# Substitutions in a nanobody designed against FK506-binding protein 5

The target was the FKBP-type PPIase domain of FK506-binding protein 5 from Dictyostelium discoideum.

Target sequence: GDRVSIKYAGWLENNQRVGSLFDSNLQSETPFRFVVGEGKVIKGWDLGVIGMRKSAKRILVIPSELAYGKKGHSTIPPNTNLIFDLEVTGSK

Starting nanobody, numbered sequentially along the chain: QVQLQESGGGLVQAGGSLRLSCTTSGFTDSIRILSWFRQAPGEEREFVGEIEVFRNFPRYADSVKGRFTISRDNAKNTFYLQMNSLKTEDTAVYYCARLGSLAALPYEENYDPWGQGTQVTVSS

Predicted structure:
């Protein structure tokens, strides 16, 4: 239920290894903000940031079922797991 | 910083056409998905369509499919919304907006930045 502010980089996972970078806001002055658990981000983010405090960092390895699944999205192919390096820069 | 500015709105008769522009500046490489929304007076913002930049692949709301076309110029600094066969129901302020993360689902709160909007008025 908390609103979190995050900085992140995200990669495709290829054959259980880090693949191509597909998204990042590390160059942005404004972090991305969302309310945890509202289903407005991929499910892997809603679940993966639970319990993170300000300044916490986490590597999330998100199976495709908790991301974009069989459909994919934008530069993210179908059935592709994602890897995020994610930092909470603010909470609430 | 990414900045977005709409232009090209105006008054047009039903059945007519307009082309809206969304001019981008700043860190435009951060634009992965660029979306168009519209808002009639007293209504919530309504998704119109979007373009996935890398695939150059547009998607449209059912209400405009077949009438509206989203494209991007070769210089990659301007996105267009070509609106054909306009109806009075298309009267609204039109906005372009960048989806803030590829992990974000397409809810209004997940877009940043937004343009200031351009008015389209379709008269019968």
């Amino acid at each position: 239920g908390d609103r979190v502010s995050i900085k992140y980089a995200g990669w495709l996972e290829n054959n259980q290894r880090v693949g191509s970078l597909f998204d990042s806001n590390l160059q942005s002055e404004t972090p991305f903000r969302f309310v945890v658990g509202e289903g407005k981000v991929i499910k892997g983010w809603d679940l993966g940031v639970i319990g993170m405090r300000k300044s916490a960092k986490r590597i999330l390895v998100i199976p495709s079922e908790l991301a974009y699944g069989k459909k994919g999205h934008s530069t993210i192919p179908p059935n592709t797991n994602l890897i995020f390096d994610l930092e909470v820069t603010g909470s609430k | 910083q990414v900045q977005l500015q709409e232009s090209g709105g105006g008054l047009v008769q039903a059945g007519g056409s307009l082309r809206l522009s969304c001019t981008t500046s700043g860190f435009t490489d951060s634009i992965r998905i660029l979306s168009w929304f519209r808002q009639a007076p007293g209504e919530e913002r309504e998704f119109v369509g979007e373009i996935e930049v890398f695939r150059n692949f547009p998607r449209y709301a059912d209400s405009v499919k077949g009438r509206f076309t989203i494209s991007r110029d070769n210089a990659k600094n301007t996105f267009y919304l070509q609106m054909n066969s306009l109806k009075t129901e298309d009267t609204a302020v039109y906005y372009c907006a960048r989806l803030g993360s590829l992990a974000a689902l397409p809810y209004e709160e997940n877009y940043d930045p937004w343009g200031q909007g351009t008015q389209v008025t379709v008269s019968s």

Structures and outcomes alike were computed rather than measured, with each substitution's effect inferred from how a predictive model rated the interface.

(1) The first trial introduced I33L in CDR1 and L102P in CDR3, and the variant ranked far lower than the starting design, which remained the template. Ile33 had rested against target His73. Leu102 had contacted target Phe22 and Asp23, with its backbone hydrogen-bonded to Asp23 and Tyr68. The variant could not be placed reliably on the target. Proline lacks a backbone NH and may have disrupted that bonding, but the two substitutions were not separated.

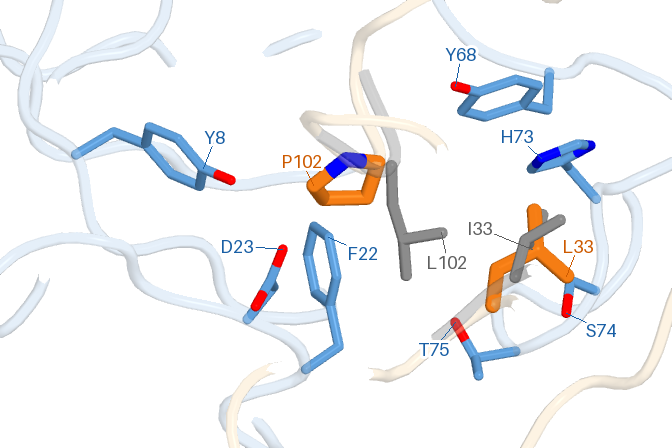
L102P and I33L near target Phe22, Asp23, Tyr68 and His73, with old side chains in gray, new ones in orange and target residues in blue. Throughout, dashed lines are the polar contacts of just the one model drawn; only those that persist from model to model count as bonds in the text.

(2) A103K in CDR3 produced a large predicted loss. Ala103 had sat against target Ile42 and Trp45 and shared a main-chain hydrogen bond with Ile42. With lysine, no dependable binding mode emerged. This nonpolar spot probably had room for a methyl group but neither the space nor the solvation for a long, charged side chain.

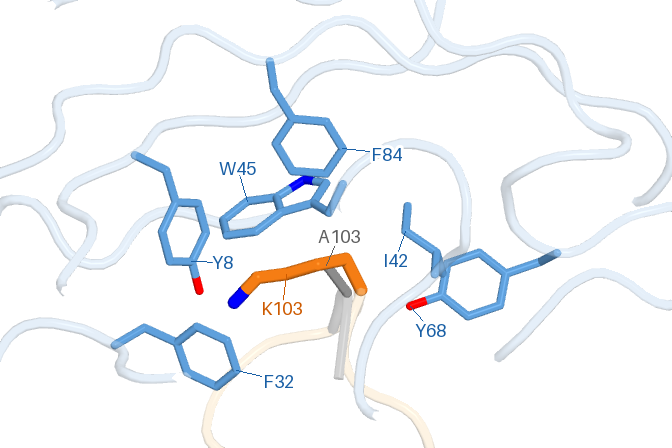
A103K among target Tyr8, Ile42, Trp45, Tyr68 and Phe84.

(3) With A104K, the design came out far behind in the prediction. Ala104 had lain against target Phe32, and the lysine variant's position on the target was uncertain. The added length or the positive charge could have been responsible, and this trial alone did not distinguish them.

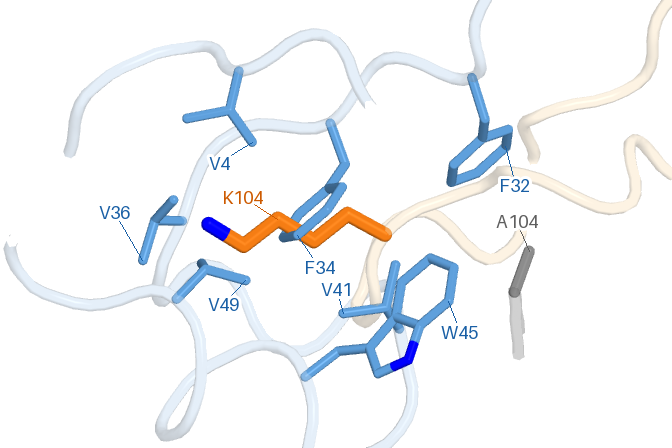
A104K overlaid on the template's pose, with target Phe32, Phe34, Val41 and Trp45.

(4) The CDR3 substitution Y107R ranked higher and became the template. Tyr107 had leaned on target Lys40, whereas Arg107 hydrogen-bonded to the backbone of target Gly39, a suitable partner for a long side chain rich in donors. Elsewhere, binder Asp29 gained contact with target Ser28 and a hydrogen bond to the backbone of target Glu29, while binder Ser30 met target Thr30. In CDR2, Glu52, Phe54 and Arg55 lost interactions with target Ser74 and Thr75. The gain may therefore have reflected a shift of the whole binder as well as the new bond.

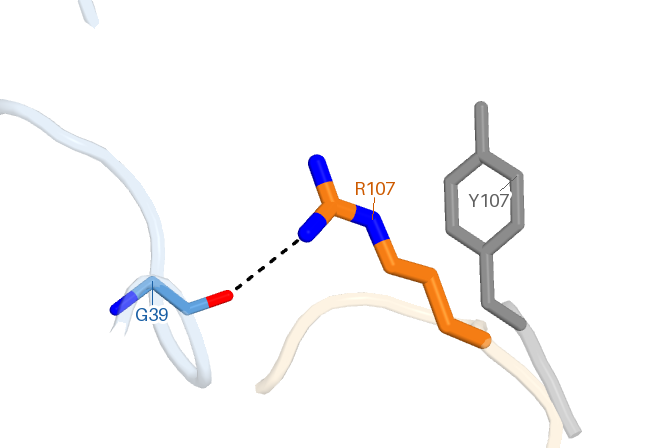
Y107R beside target Gly39, with the previous binder superimposed on the new pose.

(5) P106N in CDR3 gave a predicted loss. Both proline and asparagine contacted target His73, while binder Arg55 exchanged a hydrogen bond to the backbone of target Leu21 for contact with Phe22. Because the local contact survived, the cause was unclear, although proline's restricted backbone may have helped to hold the loop in shape.

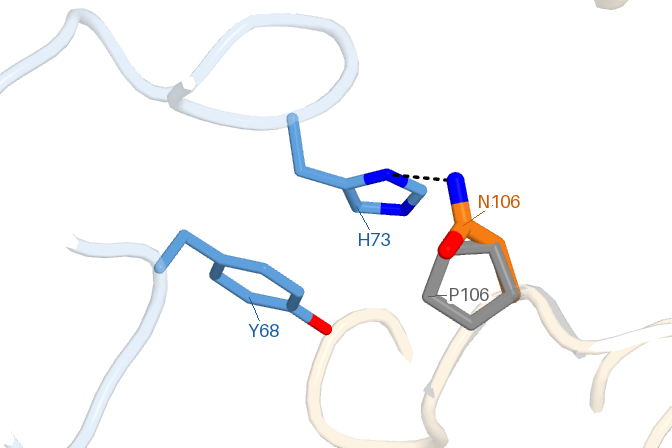
P106N with target Tyr68 and His73.

(6) The variant carrying L102K ranked far below the template. Leu102 had fitted against target Phe22, Asp23 and Ile76, with backbone hydrogen bonds to Asp23 and Tyr68. Although lysine might have been expected to pair with Asp23, no reliable complex was predicted. Placing a charge among the nonpolar neighbors probably cost more than such a pairing could return.

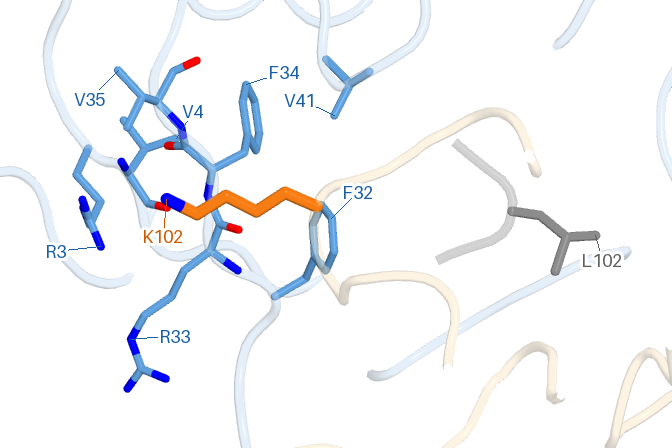
L102K superimposed on the template's pose, with target Val4, Phe32, Phe34 and Val41.

(7) A103R led to a large predicted loss. The model found no convincing arrangement to replace the one in which Ala103 contacted target Ile42 and Trp45 and bonded to the Ile42 backbone. Together with trial 2, this suggested that long, cationic side chains did not fit there, though size and charge were not tested separately.

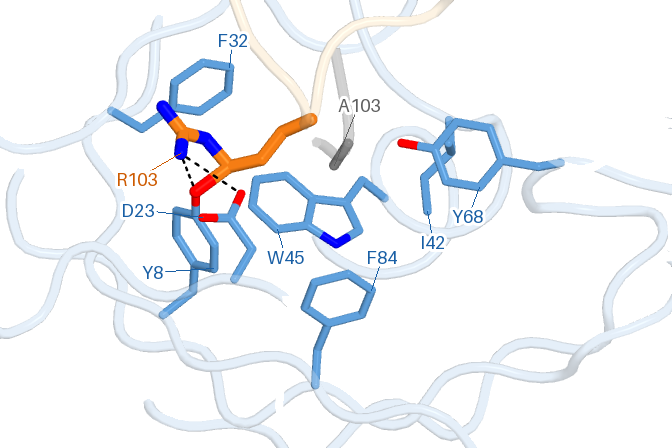
A103R surrounded by target Tyr8, Asp23, Ile42, Trp45 and Phe84.

(8) R32K in CDR1 was combined with L102Y, and the pair came out far behind in the prediction. Binder Lys32 kept arginine's hydrogen bond to the backbone of target Ser24 and its contact with Asn25, but lost the salt bridge to Asp23. Tyr102 preserved leucine's interactions except for the contact with target Ile76. CDR1 also lost links to target Glu29 and Thr30, while binder Glu52 gained a hydrogen bond to target Thr75 and no longer lay near the like charge of Asp23. The missing salt bridge, the bulkier ring or both could have explained the result.

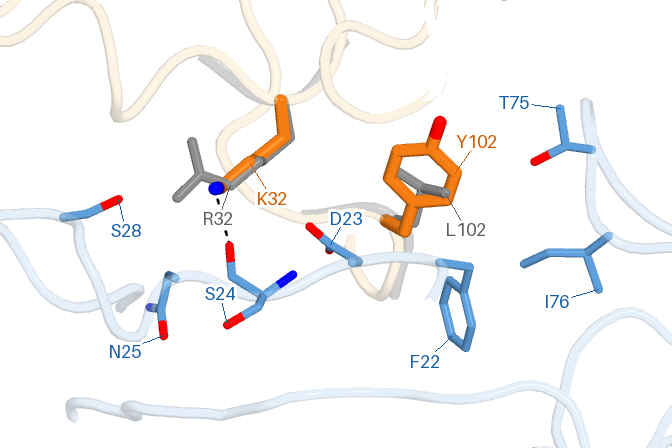
L102Y and R32K near target Phe22, Asp23, Ser24, Asn25 and Ile76.

(9) Pairing I33Y with N110Y in CDR3 resulted in a much lower ranking. Ile33 had only grazed target His73 and Ser74, whereas Asn110 had contacted target Lys40 and hydrogen-bonded to its backbone. The variant had no trustworthy placement. Either ring may have crowded the interface, and the loss could not be assigned to one substitution.

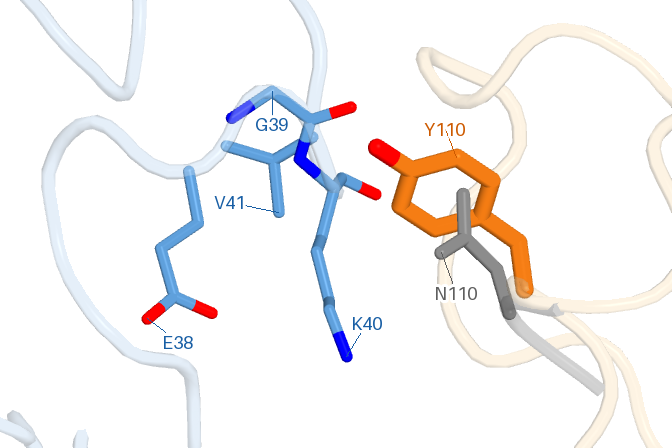
N110Y overlaid on the template's pose, beside target Glu38, Gly39, Lys40 and Val41.

(10) F54I in CDR2 left the ranking essentially unchanged and was not retained. Phe54 had covered target Leu21, Phe22 and Asp23, while Ile54 scarcely reached Asp23. Binder Asp29 and Ser30 also lost their contacts with the target stretch from Ser28 to Thr30. These interactions appeared to be dispensable in this template.

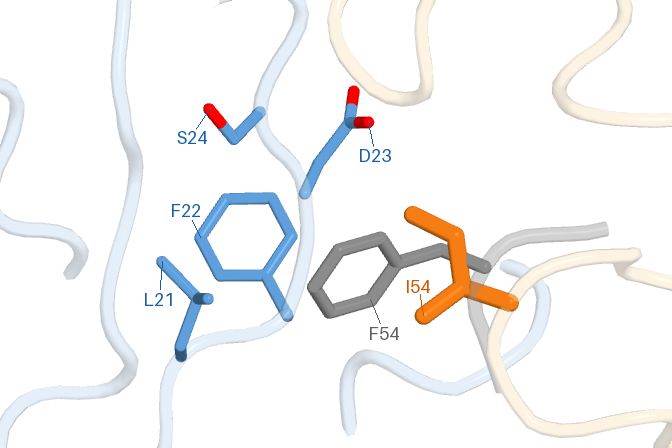
F54I alongside target Leu21, Phe22, Asp23 and Ser24.

(11) A104E yielded a predicted gain and was carried forward. Glu104 kept alanine's contact with target Phe32 and its backbone hydrogen bond to target Tyr68, and it also reached target Lys40 to form a salt bridge. Binder Leu102 meanwhile lost contact with target Ile76. Since a longer side chain was accommodated here, the loss with lysine in trial 3 more likely arose from charge, with Lys40 favoring an acidic neighbor over a basic one.

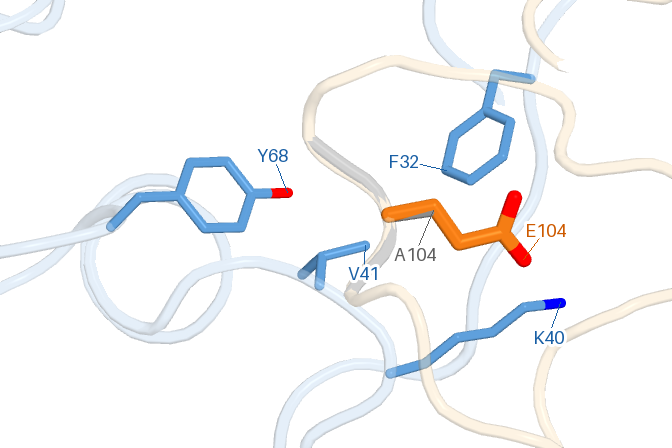
A104E with target Phe32, Lys40, Val41 and Tyr68.

(12) With G100A in CDR3, the design ranked about level with the template, which was kept. Gly100 had made only marginal contact with target Tyr8 and Phe32. The added methyl group settled against Phe32, but this small nonpolar contact brought no evident advantage.

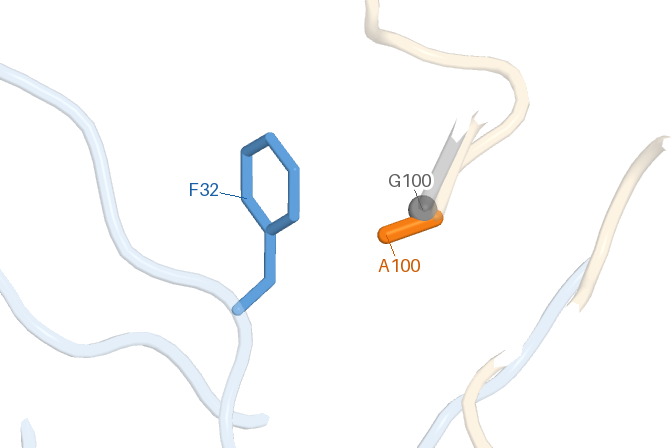
G100A next to target Phe32.

(13) D29S in CDR1 made no appreciable difference to the prediction and was not adopted. Binder Asp29 had contacted target Ser28 and hydrogen-bonded both to it and to the backbone of target Glu29. Serine kept the latter bond and traded the Ser28 interactions for a bond to the Glu29 side chain, apparently an even exchange.

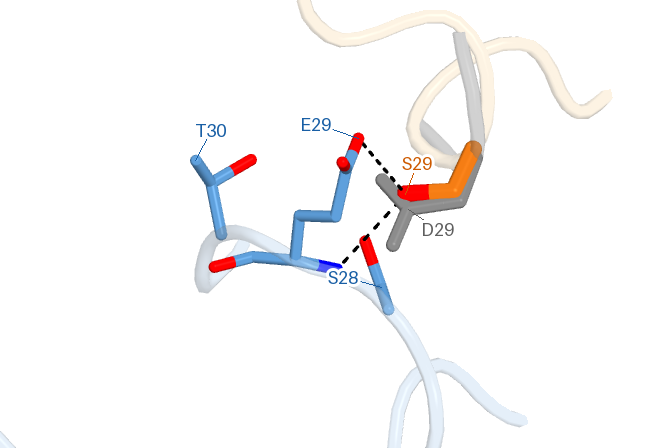
D29S facing target Ser28, Glu29 and Thr30.

(14) G100Y came out roughly even in the prediction, so glycine stayed. Where Gly100 had hardly reached the target, Tyr100 lay against target Asn25, Thr30, Pro31 and Phe32, hydrogen-bonding to Asn25 and to the backbones of Thr30 and Phe32. Other contacts appeared, including a hydrogen bond from binder Ser101 to target Asp23, but Ser101 lost its contact with Phe32 and Ala103 its packing against target Ile42. The additions may have been offset by a poorer fit of the neighboring CDR3 residues.

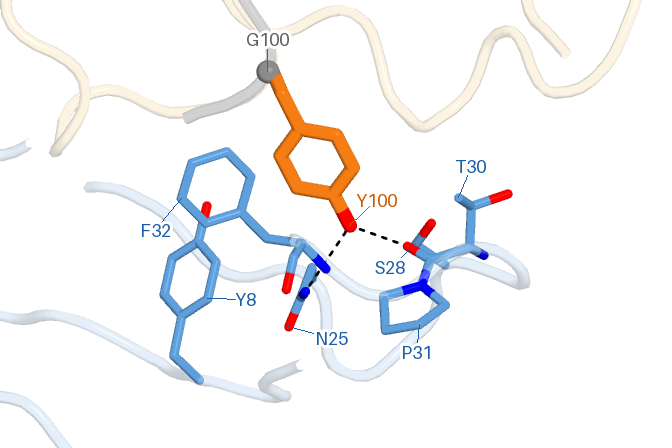
G100Y among target Tyr8, Asn25, Thr30, Pro31 and Phe32.

(15) F54L brought neither a clear predicted gain nor a loss, and the template was unchanged. Phe54 had rested on target Leu21 and Phe22, whereas Leu54 contacted Asp23 instead. As in trial 10, an aliphatic side chain seemed to serve about as well as the aromatic ring.

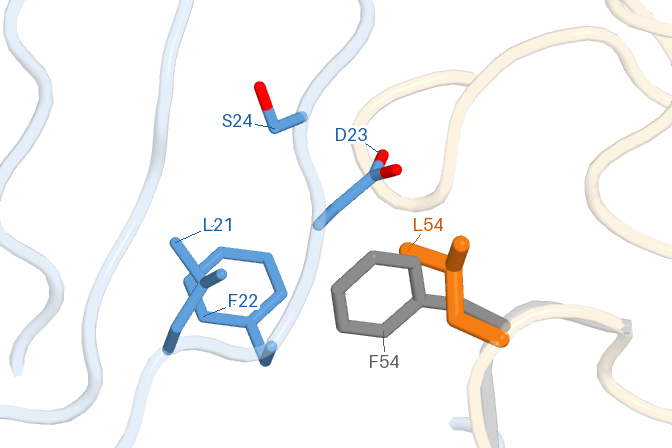
F54L near target Leu21, Phe22, Asp23 and Ser24.

(16) D29S together with E52A in CDR2 came out ahead in the prediction, and both entered the template. Binder Ser29 kept aspartate's interactions and added hydrogen bonds with target Glu29. Ala52, like Glu52, only brushed target Ser74 and Thr75. Binder Phe27 and Arg55 gained contacts with target Glu29 and Phe22, respectively, and binder Arg32 lost contact with target Asn25. D29S alone had been neutral on the same template, which implicated E52A, either by itself or in combination. The contacts at position 52 did not explain the gain, although removing negative charge may have eased the approach to target Asp23 and Glu29.

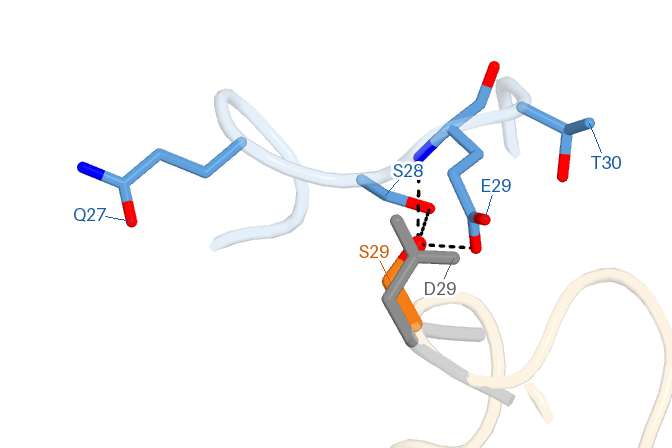
D29S with target Gln27, Ser28, Glu29 and Thr30.

(17) N110R ranked far lower than the template. Asn110 had lain against target Lys40 and hydrogen-bonded to its backbone, and the arginine variant could not be positioned with any certainty. Repulsion from Lys40 was one possible cause. Excess bulk was another, and would also have been consistent with the tyrosine variant in trial 9.

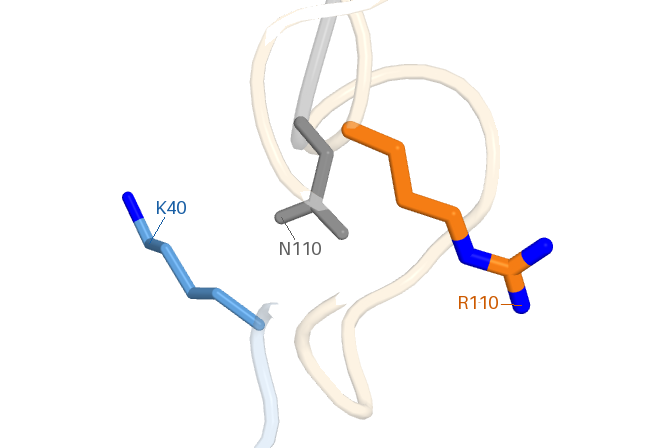
N110R superimposed on the template's pose, beside target Lys40.

The best design overall came from trial 16. It carried D29S, E52A, A104E and Y107R, ranked far higher than the starting nanobody and had a confidently predicted interface.

Final sequence: QVQLQESGGGLVQAGGSLRLSCTTSGFTSSIRILSWFRQAPGEEREFVGEIAVFRNFPRYADSVKGRFTISRDNAKNTFYLQMNSLKTEDTAVYYCARLGSLAELPREENYDPWGQGTQVTVSS

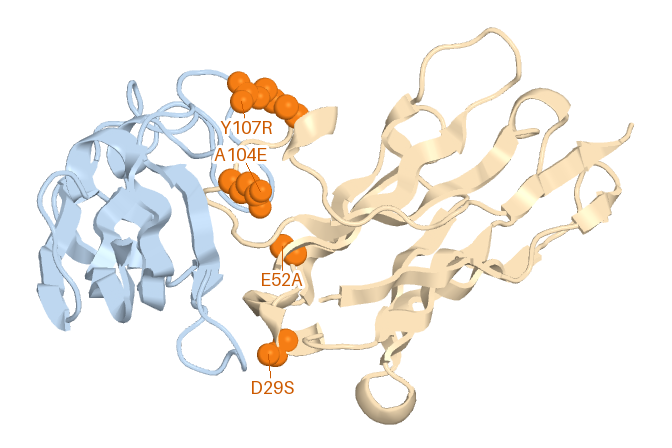
The final complex, with the target in pale blue, the binder in pale orange and side chains that differ from the start as orange spheres.

Overall, the predictions favored an interface carried by CDR3. Leu102 lay against target Phe22 and Asp23, the small Ala103 against target Ile42 and Trp45, and Ser101 bonded to target Tyr8. The backbone of binder residues 102 to 105 hydrogen-bonded to target Asp23, Tyr68, Ile42 and Lys40. Around this core, the preferred residues were proline at 106, arginine at 107 to reach the target Gly39 backbone, and a compact, polar asparagine at 110. Glutamate was favored at 104, although its salt bridge to target Lys40 was absent from the final model.

Outside CDR3, the favored design kept Arg32 paired with target Asp23 and combined small, uncharged residues at binder positions 29 and 52. Positions 54 and 100 tolerated the replacements tried, but extra contacts alone did not raise the ranking. The predictions argued most clearly against long, positively charged side chains at binder positions 102, 103, 104 and 110. Proline or tyrosine at 102 and tyrosine at 110 also appeared unfavorable, though each was tested only alongside another substitution.